Researcher: The target is 2-oxo-4-hydroxy-4-carboxy-5-ureidoimidazoline decarboxylase from Gammaproteobacteria.

Target sequence: MEIDTFNGLGHAEAADVMQRCCTASRWVNRMVEGRPYPGIAEMLEKAREHWSGMVEPDWLEAFEGHPRIGDPESLKAKYRATRATASGEQSSVRQADEETLTALAEGNQAYVERFGFIFIIFASGKSAPEMLAHLRSRLGNNRRTELATAAGEQWKITRRRLEELFAFTRSHAA

Starting minibinder: SEAEEIAEVLGLRLLRAFNDGDPEQLRELRREIRDFRRRFPDHPDIEGFREVLRQLESLFGMPFFDQ

In silico complex, binder last:
């Protein structure tokens, strides 16, 4: 989306676009009210400024905008059926990938039980084993430390989402 | 069937994208799952694919594309 297109949207439409990046209502409203933005750099600077002014209720609202990072049991069941008919090294590779998914799903469940909110991580460029190591390490935090950590990860996600929406202008990308 | 063969490939590729942590694989899968839903709108795996895709979008910092 072009920045000038976003600047020209009605309030409700602009709020919908911002909500796709972060579901904290106060952050969304500040971003919409801060229009017009000259470009992506100024938008990202304001987005960071507004996020730094958020507090725990805003953070929790943002976290609830993500799906729970659960196991994809329907897909694992389908993979198990395919694996039963396959043989050799390809089957072993699929099994290792599924074991990491299972460990992450179990860890995510433990995380929600401990902290009362879902596990938030910006995992682009991290392998699943690296992500699992982060999850296991963060399970050891007290809740106050973990909230601040999760809010920092939410900012990385929000920044990436804004870049994905506004920094890439591919008119015919399929 | 062709739909079942495509669905199996998409499921394996979703798992691979997750394990590699590669946002480009996820962008490709978003397009292919959209195409799969268009071709086979009643397929029982569509909602499962969308749920996993939403989870990966969250992890990789991609905006929720398919609402």
């Amino acid at each position: 989306m072009e920045i000038d297109t976003f600047n020209g949207l009605g309030h409700a439409e602009a709020a919908d676009v911002m909500q796709r990046c972060c579901t904290a209502s106060r952050w969304v409203n500040r971003m919409v009210e801060g229009r017009p933005y000259p470009g992506i750099a100024e938008m990202l600077e304001k987005a960071r400024e507004h996020w730094s002014g958020m507090v725990e209720p805003d953070w929790l609202e943002a976290f609830e905008g993500h799906p729970r990072i659960g196991d994809p049991e329907s897909l694992k069941a389908k993979y198990r059926a395919t694996r039963a008919t396959a043989s050799g090294e390809q089957s072993s590779v699929r099994q290792a990938d599924e074991e990491t998914l299972t460990a992450l799903a179990e860890g995510n469940q433990a995380y929600v039980e401990r902290f009362g909110f879902i596990f938030i991580i910006f995992a682009s460029g991290k392998s699943a084993p690296e992500m699992l190591a982060h999850l296991r390490s963060r399970l050891g935090n007290n809740r106050r430390t973990e909230l601040a950590t999760a809010a920092g990860e939410q900012w990385k996600i929000t920044r990436r989402r804004l870049e994905e929406l506004f920094a890439f202008t591919r008119s015919h990308a399929a | 069937s062709e739909a079942e063969e495509i669905a199996e490939v998409l499921g394996l590729r979703l798992l691979r994208a997750f394990n590699d942590g590669d946002p480009e694989q996820l962008r490709e899968l978003r397009r292919e799952i959209r195409d799969f839903r268009r071709r086979f709108p009643d397929h029982p795996d569509i909602e499962g694919f969308r749920e996993v895709l939403r989870q990966l979008e969250s992890l990789f910092g991609m905006p929720f594309f398919d609402q």

All structures and binding effects discussed here are computed predictions, not measurements.

Should the R31H variant bind the target worse than the starting design?

Modeller: No, it should bind about the same. The binder's Arg31, in helix 2, has no steady contact with the target, and neither does histidine. Shortening this side chain and removing most of its charge seems to matter little. The starting design remains the parent sequence.

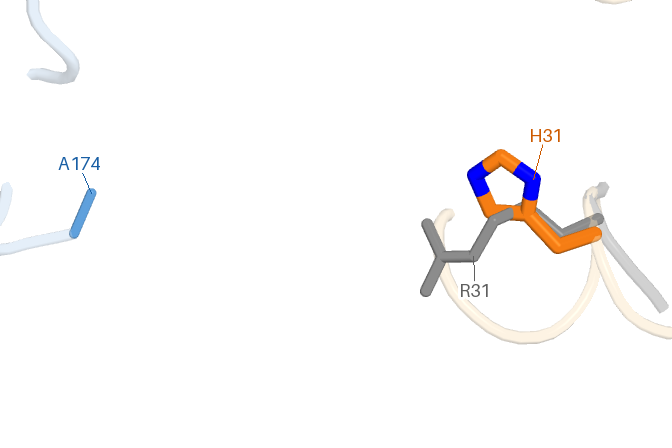
R31H is shown with target Ala174, with the old side chain in gray, the new one in orange and the target in blue. Here and below, any dashes link polar atoms that lie close in one sampled model; a bond that most other predictions lack is treated as absent in the text.

Researcher: Where does E8Q land relative to the parent sequence?

Modeller: On par, by prediction. The binder's Glu8, in helix 1, only grazes target Lys78 and Thr82. Glutamine, similar in size but neutral, brushes those and Thr85, while binder Leu12 loses its packing against target Tyr79. The charge at position 8 appears dispensable, but the replacement is not kept.

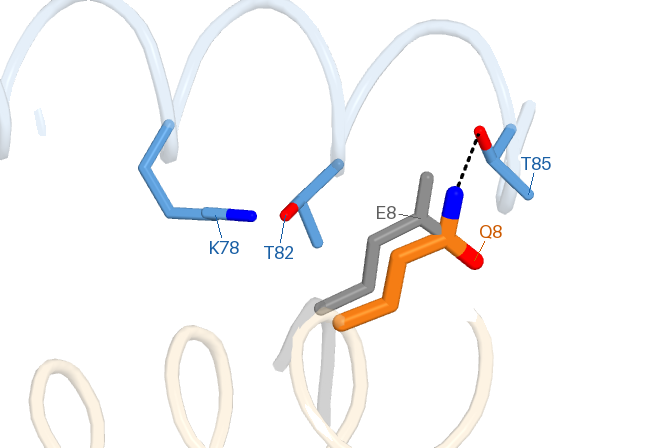
E8Q is shown with target Lys78, Thr82 and Thr85.

Researcher: Should I expect E8Q+D45S+F60R to leave binding intact, or change it?

Modeller: Expect a large change for the worse. In the parent's helix 3, Asp45 forms a salt bridge with target Lys78, and Phe60 rests against target Ala123 and Ser124. Serine cannot supply that charge, and arginine puts a flexible cation in place of a nonpolar ring. Since E8Q alone is neutral, these two are the likelier causes, but the variant has no reliable pose to inspect.

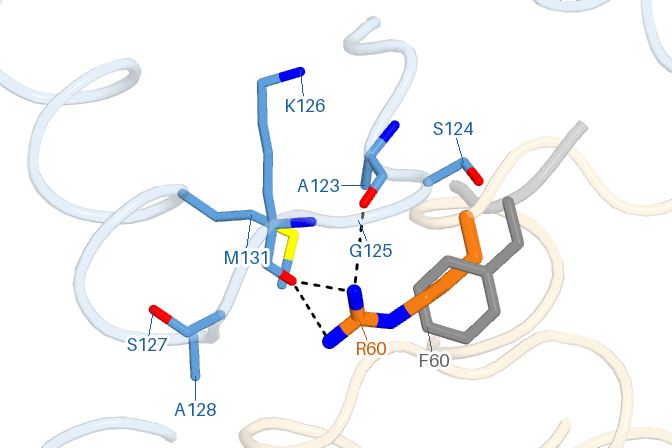
F60R is shown with target Ala123, Ser124 and Met131, among others.

Researcher: Does F18I improve binding over the parent sequence?

Modeller: No, predicted binding declines. The binder's Phe18, in helix 1, sits against a hydrophobic patch of target Leu101, Leu104 and Met131. The variant cannot be placed with confidence, but I infer that being nonpolar is not enough here: the shorter, branched isoleucine probably cannot cover the patch as an aromatic ring does.

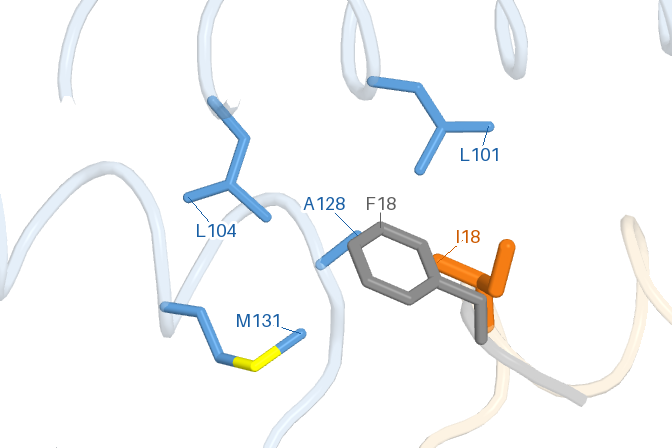
F18I is shown with target Leu101, Leu104, Ala128 and Met131.

Researcher: Would L12I+F60R+M62F disrupt binding?

Modeller: Yes, binding is predicted to weaken. The binder's Leu12, in helix 1, lies against target Tyr79 and Arg94, and isoleucine moves its branch point toward the backbone. Binder Phe60 and the loop residue Met62 make backbone hydrogen bonds to target Arg160 and Arg161, respectively. New side chains could shift that stretch, and the ring at 60 is again lost. With the variant's placement uncertain, no single replacement takes the blame.

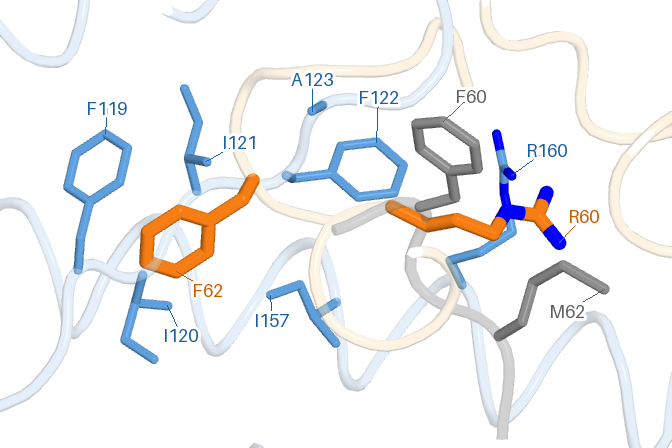
F60R+M62F, laid onto the earlier design's pose, is shown with target residues including Ile121, Phe122, Ala123, Ile157 and Arg160.

Researcher: Should L14F+D45E+E57L bind worse than the parent sequence?

Modeller: Yes, it is expected to bind worse. The binder's Leu14, in helix 1, only skims target Leu75, as Glu57 in helix 3 does target Arg161. Glutamate at binder position 45 keeps the charge that pairs with target Lys78, though its extra length may spoil the geometry, and a ring at 14 may crowd the interface. No dependable pose emerges to settle which matters.

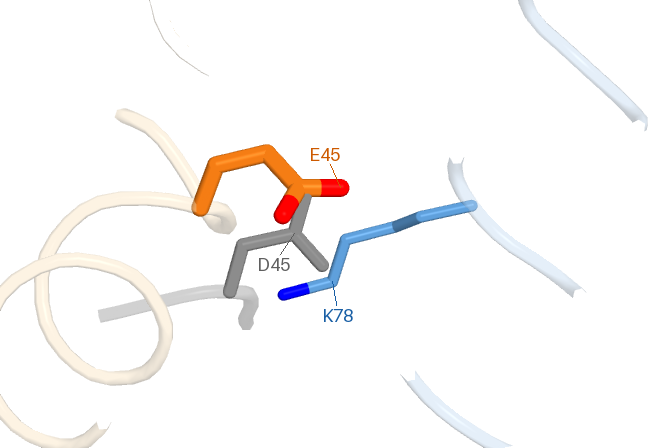
D45E is shown with target Lys78.

Researcher: Where does D20S+E57V+L59Y land?

Modeller: Below the parent sequence in predicted binding. The binder's Asp20 and Glu57 hardly reach the target, but Leu59, in helix 3, nestles against target Ile69, Ala123 and Met131, with a backbone hydrogen bond to Ala123. Tyrosine may be too large and polar there, and valine at 57 is a poor helix former. Both are inferences, as the new contacts are unresolved.

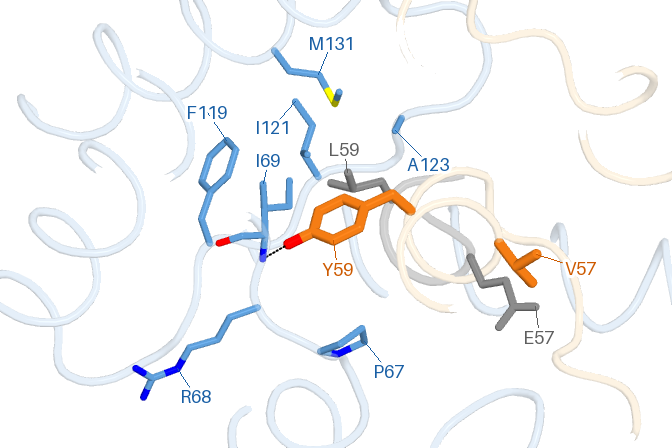
E57V+L59Y is shown with target residues including Pro67, Ile69, Ala123 and Met131.

Researcher: Would R54F+Q55D+S58T leave binding intact, or change it?

Modeller: Change it for the worse, the predictions say. All three lie in the binder's helix 3, where Arg54 just brushes target Pro67. Binder Gln55 lies against target Pro67 and Ile69 and hydrogen-bonds to the Gly70 backbone, while binder Ser58 hydrogen-bonds to target His66. The variant's pose is uncertain, but aspartate lacks glutamine's reach and donor group, and threonine's added methyl could crowd a close fit.

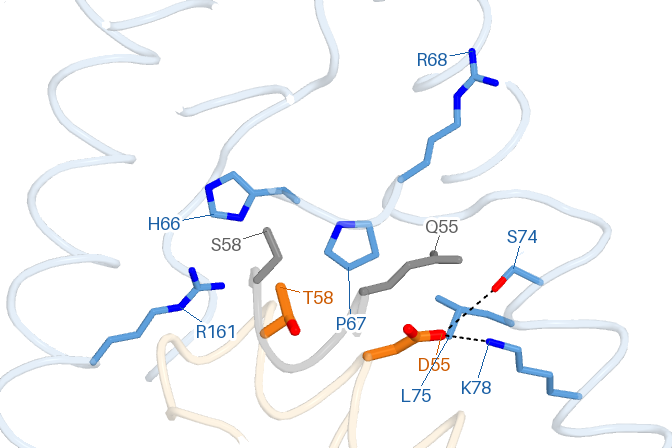
Q55D+S58T is shown with target residues including His66, Pro67 and Arg68.

Researcher: Does the L15Y variant have improved binding?

Modeller: No, modelled binding declines. The binder's Leu15, in helix 1, fits among target Tyr79, Asp97 and Leu101. There is no trustworthy structure for the variant, but a broad, rigid tyrosine ring may be hard to accommodate between those neighbours.

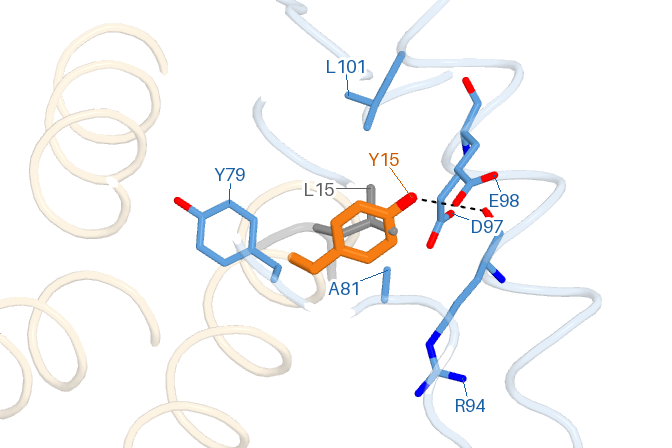
L15Y is shown with target residues including Tyr79, Asp97, Glu98 and Leu101.

Researcher: Would E4N+G21N+L59I disrupt binding?

Modeller: Yes, it is predicted to bind less well. Asparagine removes the charge that binder Glu4, in helix 1, pairs with target Lys78. The binder's loop residue Gly21 bonds backbone to backbone with target Gly125, which may depend on glycine's small size. Isoleucine at 59 changes the shape offered to target Ile69, Ala123 and Met131. Any of these could contribute, and the variant's contacts remain unclear.

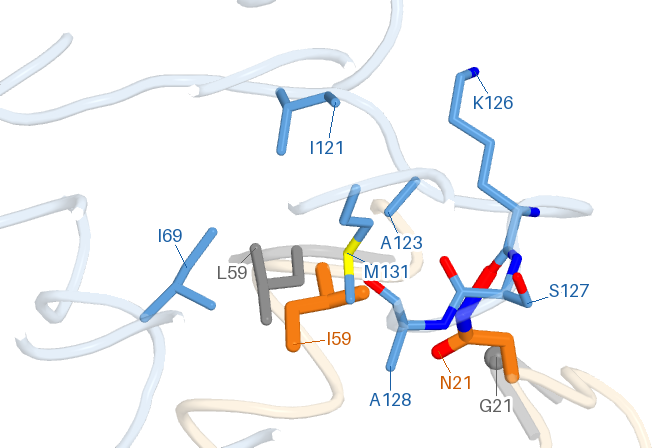
G21N+L59I is shown with target residues including Ile69, Ala123, Lys126 and Met131.

Researcher: Should E8Q+N19R+F64P bind worse than the parent sequence?

Modeller: No, it should bind far better, and it becomes the parent sequence. In the binder's helix 1, Arg19 loses asparagine's hydrogen bond to target Asp97 but still lies against it and keeps the backbone bond to target Ala128. A positive charge beside that acid is plausibly favorable.

In the binder's terminal loop, Phe64 leans on target Gly65, Pro67 and Arg161, whereas Pro64 meets target Arg20 through packing and a backbone hydrogen bond. Proline may also stiffen the loop. Binder Gln8 has no steady contact, and binder Leu15 loses its packing against target Asp97 and Leu101. E8Q alone is neutral, so the gain probably involves position 19, 64 or both.

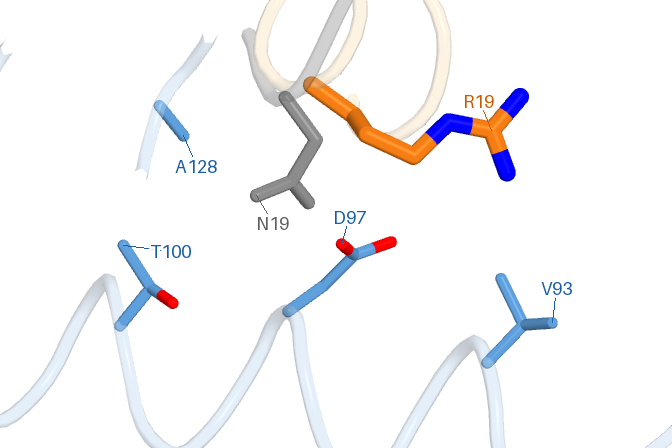
N19R is shown with target Val93, Asp97, Thr100 and Ala128.

Researcher: Where does R16Y+D20N+L59V land relative to this new parent sequence?

Modeller: Far below it, as computed. In this parent's helix 1, Arg16 has no stable contact and Asp20 only grazes target Lys126 and Ser127. That points to binder Leu59, since valine may be too short to reach across target Ile69, Ala123 and Met131. However, the replacement is not isolated, and the variant finds no convincing pose.

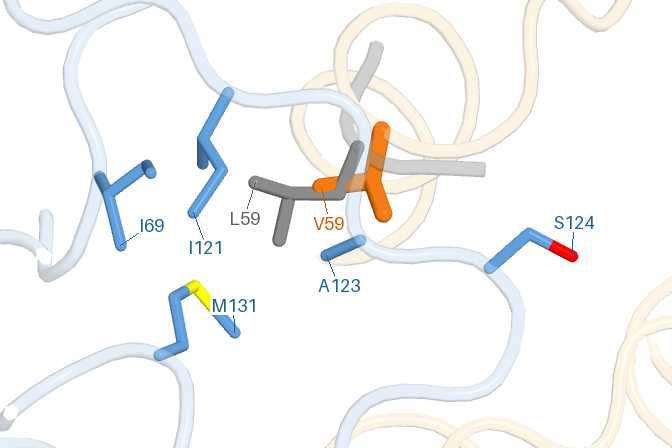
L59V, laid onto the earlier design's pose, is shown with target Ile69, Ile121, Ala123, Ser124 and Met131.

Researcher: Should I expect P64D to leave binding intact, or change it?

Modeller: Expect it to become much worse. Aspartate might look like a natural partner for target Arg20, yet the variant cannot be positioned reliably. I infer that binder Pro64 supplies a loop shape and compact packing surface that an opposite charge cannot replace.

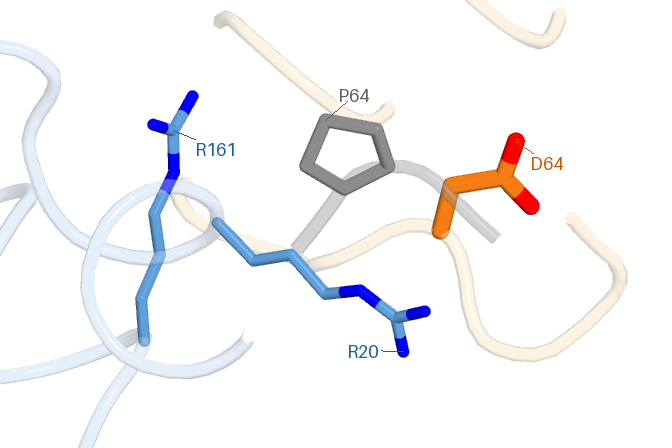
P64D is shown with target Arg20 and Arg161.

Researcher: Does L15K+F18Y+F65M improve binding?

Modeller: No, predicted binding is on a par, and the parent sequence stays. Binder Leu15 only skims target Leu101 in this parent, while the flexible lysine lies along target Tyr79 and forms a salt bridge with Glu98. Binder Tyr18 keeps a ring against target Leu101 and gains a hydrogen bond to the Gly70 backbone, but gives up Leu104 and Met131. Neither residue at binder loop position 65 holds a steady contact. The polar gains may offset the lost packing.

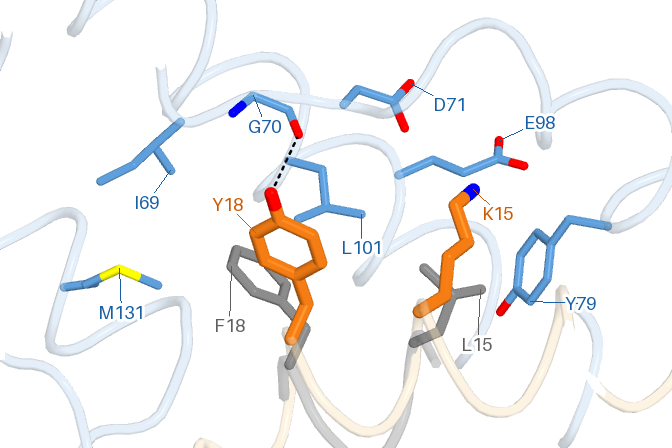
L15K+F18Y is shown with target residues including Gly70, Tyr79, Glu98 and Leu101.

Researcher: Would F18R+R19Y+P64T disrupt binding?

Modeller: Yes, severely, according to the prediction. The binder trades its ring on target Leu101, Leu104 and Met131 for a charged side chain, loses the positive charge beside target Asp97, and gives up the proline at target Arg20. Each could hurt, though the variant offers no credible pose and their shares are unknown.

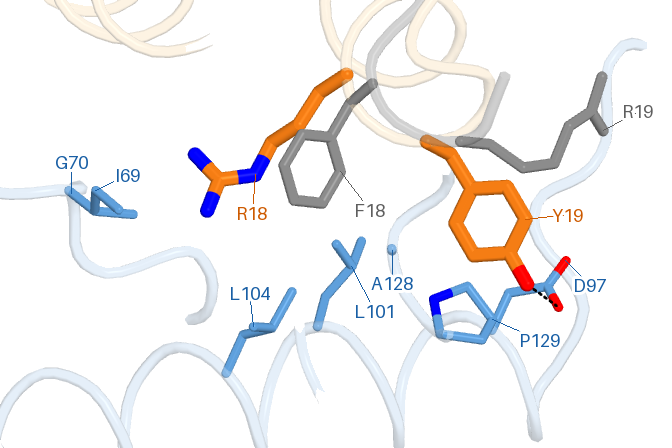
F18R+R19Y is shown with target residues including Asp97, Leu101, Leu104 and Ala128.

Researcher: Should R19F+E51S+L59E bind worse than the parent sequence?

Modeller: Yes, it should be far worse. Binder Glu51, in helix 3, has no lasting contact to lose. Phenylalanine at 19 removes the charge next to target Asp97, and glutamate at 59 would bring a carboxylate against the target's nonpolar Ile69, Ala123 and Met131. Burying an unpaired charge is usually costly, although the variant's structure is too uncertain to confirm that cause.

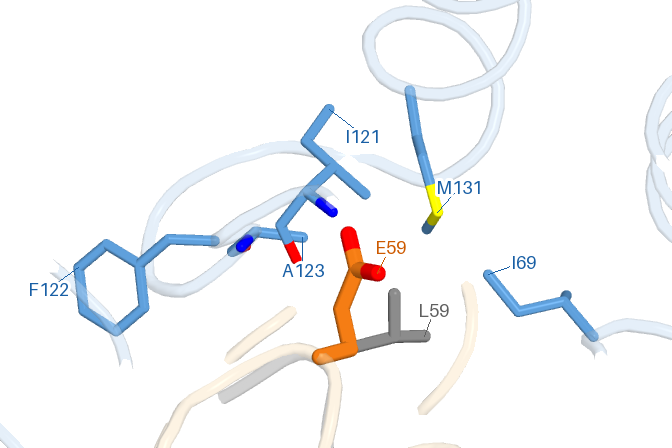
L59E, laid onto the earlier design's pose, is shown with target Ile69, Ile121, Phe122, Ala123 and Met131.

Researcher: Where does Q25A land relative to the parent sequence?

Modeller: Above it in predicted binding, so it is carried forward. Neither glutamine nor alanine at this position in the binder's helix 2 steadily touches the target, and binder Phe18 loses its packing against target Leu104. The contacts do not explain the gain. Alanine's preference for helices might help the binder hold its shape.

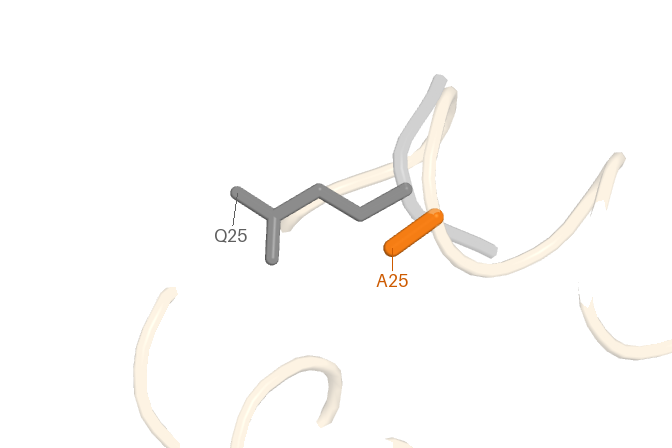
Q25A is shown with no target residue close enough to be drawn.

Researcher: Which design is best overall?

Modeller: The one carrying E8Q+N19R+Q25A+F64P, which is predicted to bind far better than the start.

Its sequence: SEAEEIAQVLGLRLLRAFRDGDPEALRELRREIRDFRRRFPDHPDIEGFREVLRQLESLFGMPPFDQ

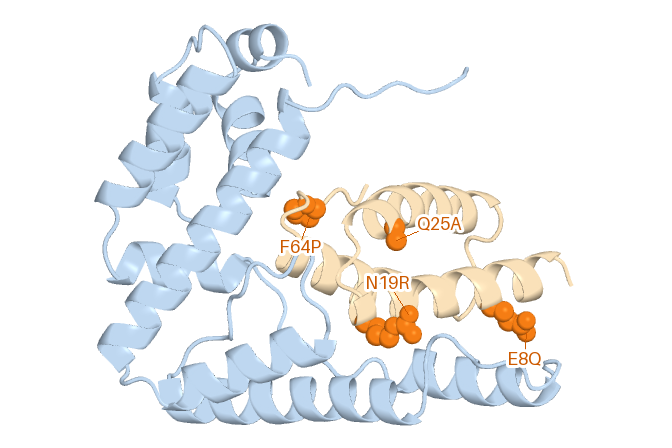
The whole final complex is shown with the target in pale blue, the binder in pale orange and side chains that differ from the start as orange spheres.

Researcher: What does this target want from a binder?

Modeller: The predictions favor a closely fitted nonpolar centre. That means an aromatic ring at binder position 18 against target Leu101 and Met131, leucine at 59 against target Ile69, Ala123 and Met131, and phenylalanine at 60 against target Ala123 and Ser124. Binder Leu12, Leu14, Leu15, Phe49 and Val52 together cover target Leu75 and Tyr79.

Around that centre, they favor matched polar groups. In the final model, binder Glu4 and Asp45 form salt bridges with target Lys78, binder Arg19 with target Asp97, and binder Arg27 with target Glu164. Binder Gly21, Gln55 and Ser58 hydrogen-bond to target Gly125, Gly70 and His66, respectively. They also favor the binder's Pro63 and Pro64 against target Arg20, and alanine at binder position 25.

The clearest things to avoid are isoleucine at 18, tyrosine at 15 and aspartate at 64, each predicted to weaken binding on its own. Every variant replacing binder Leu59 or Phe60 also fares worse, though always alongside other replacements, so the case for keeping those two is less direct.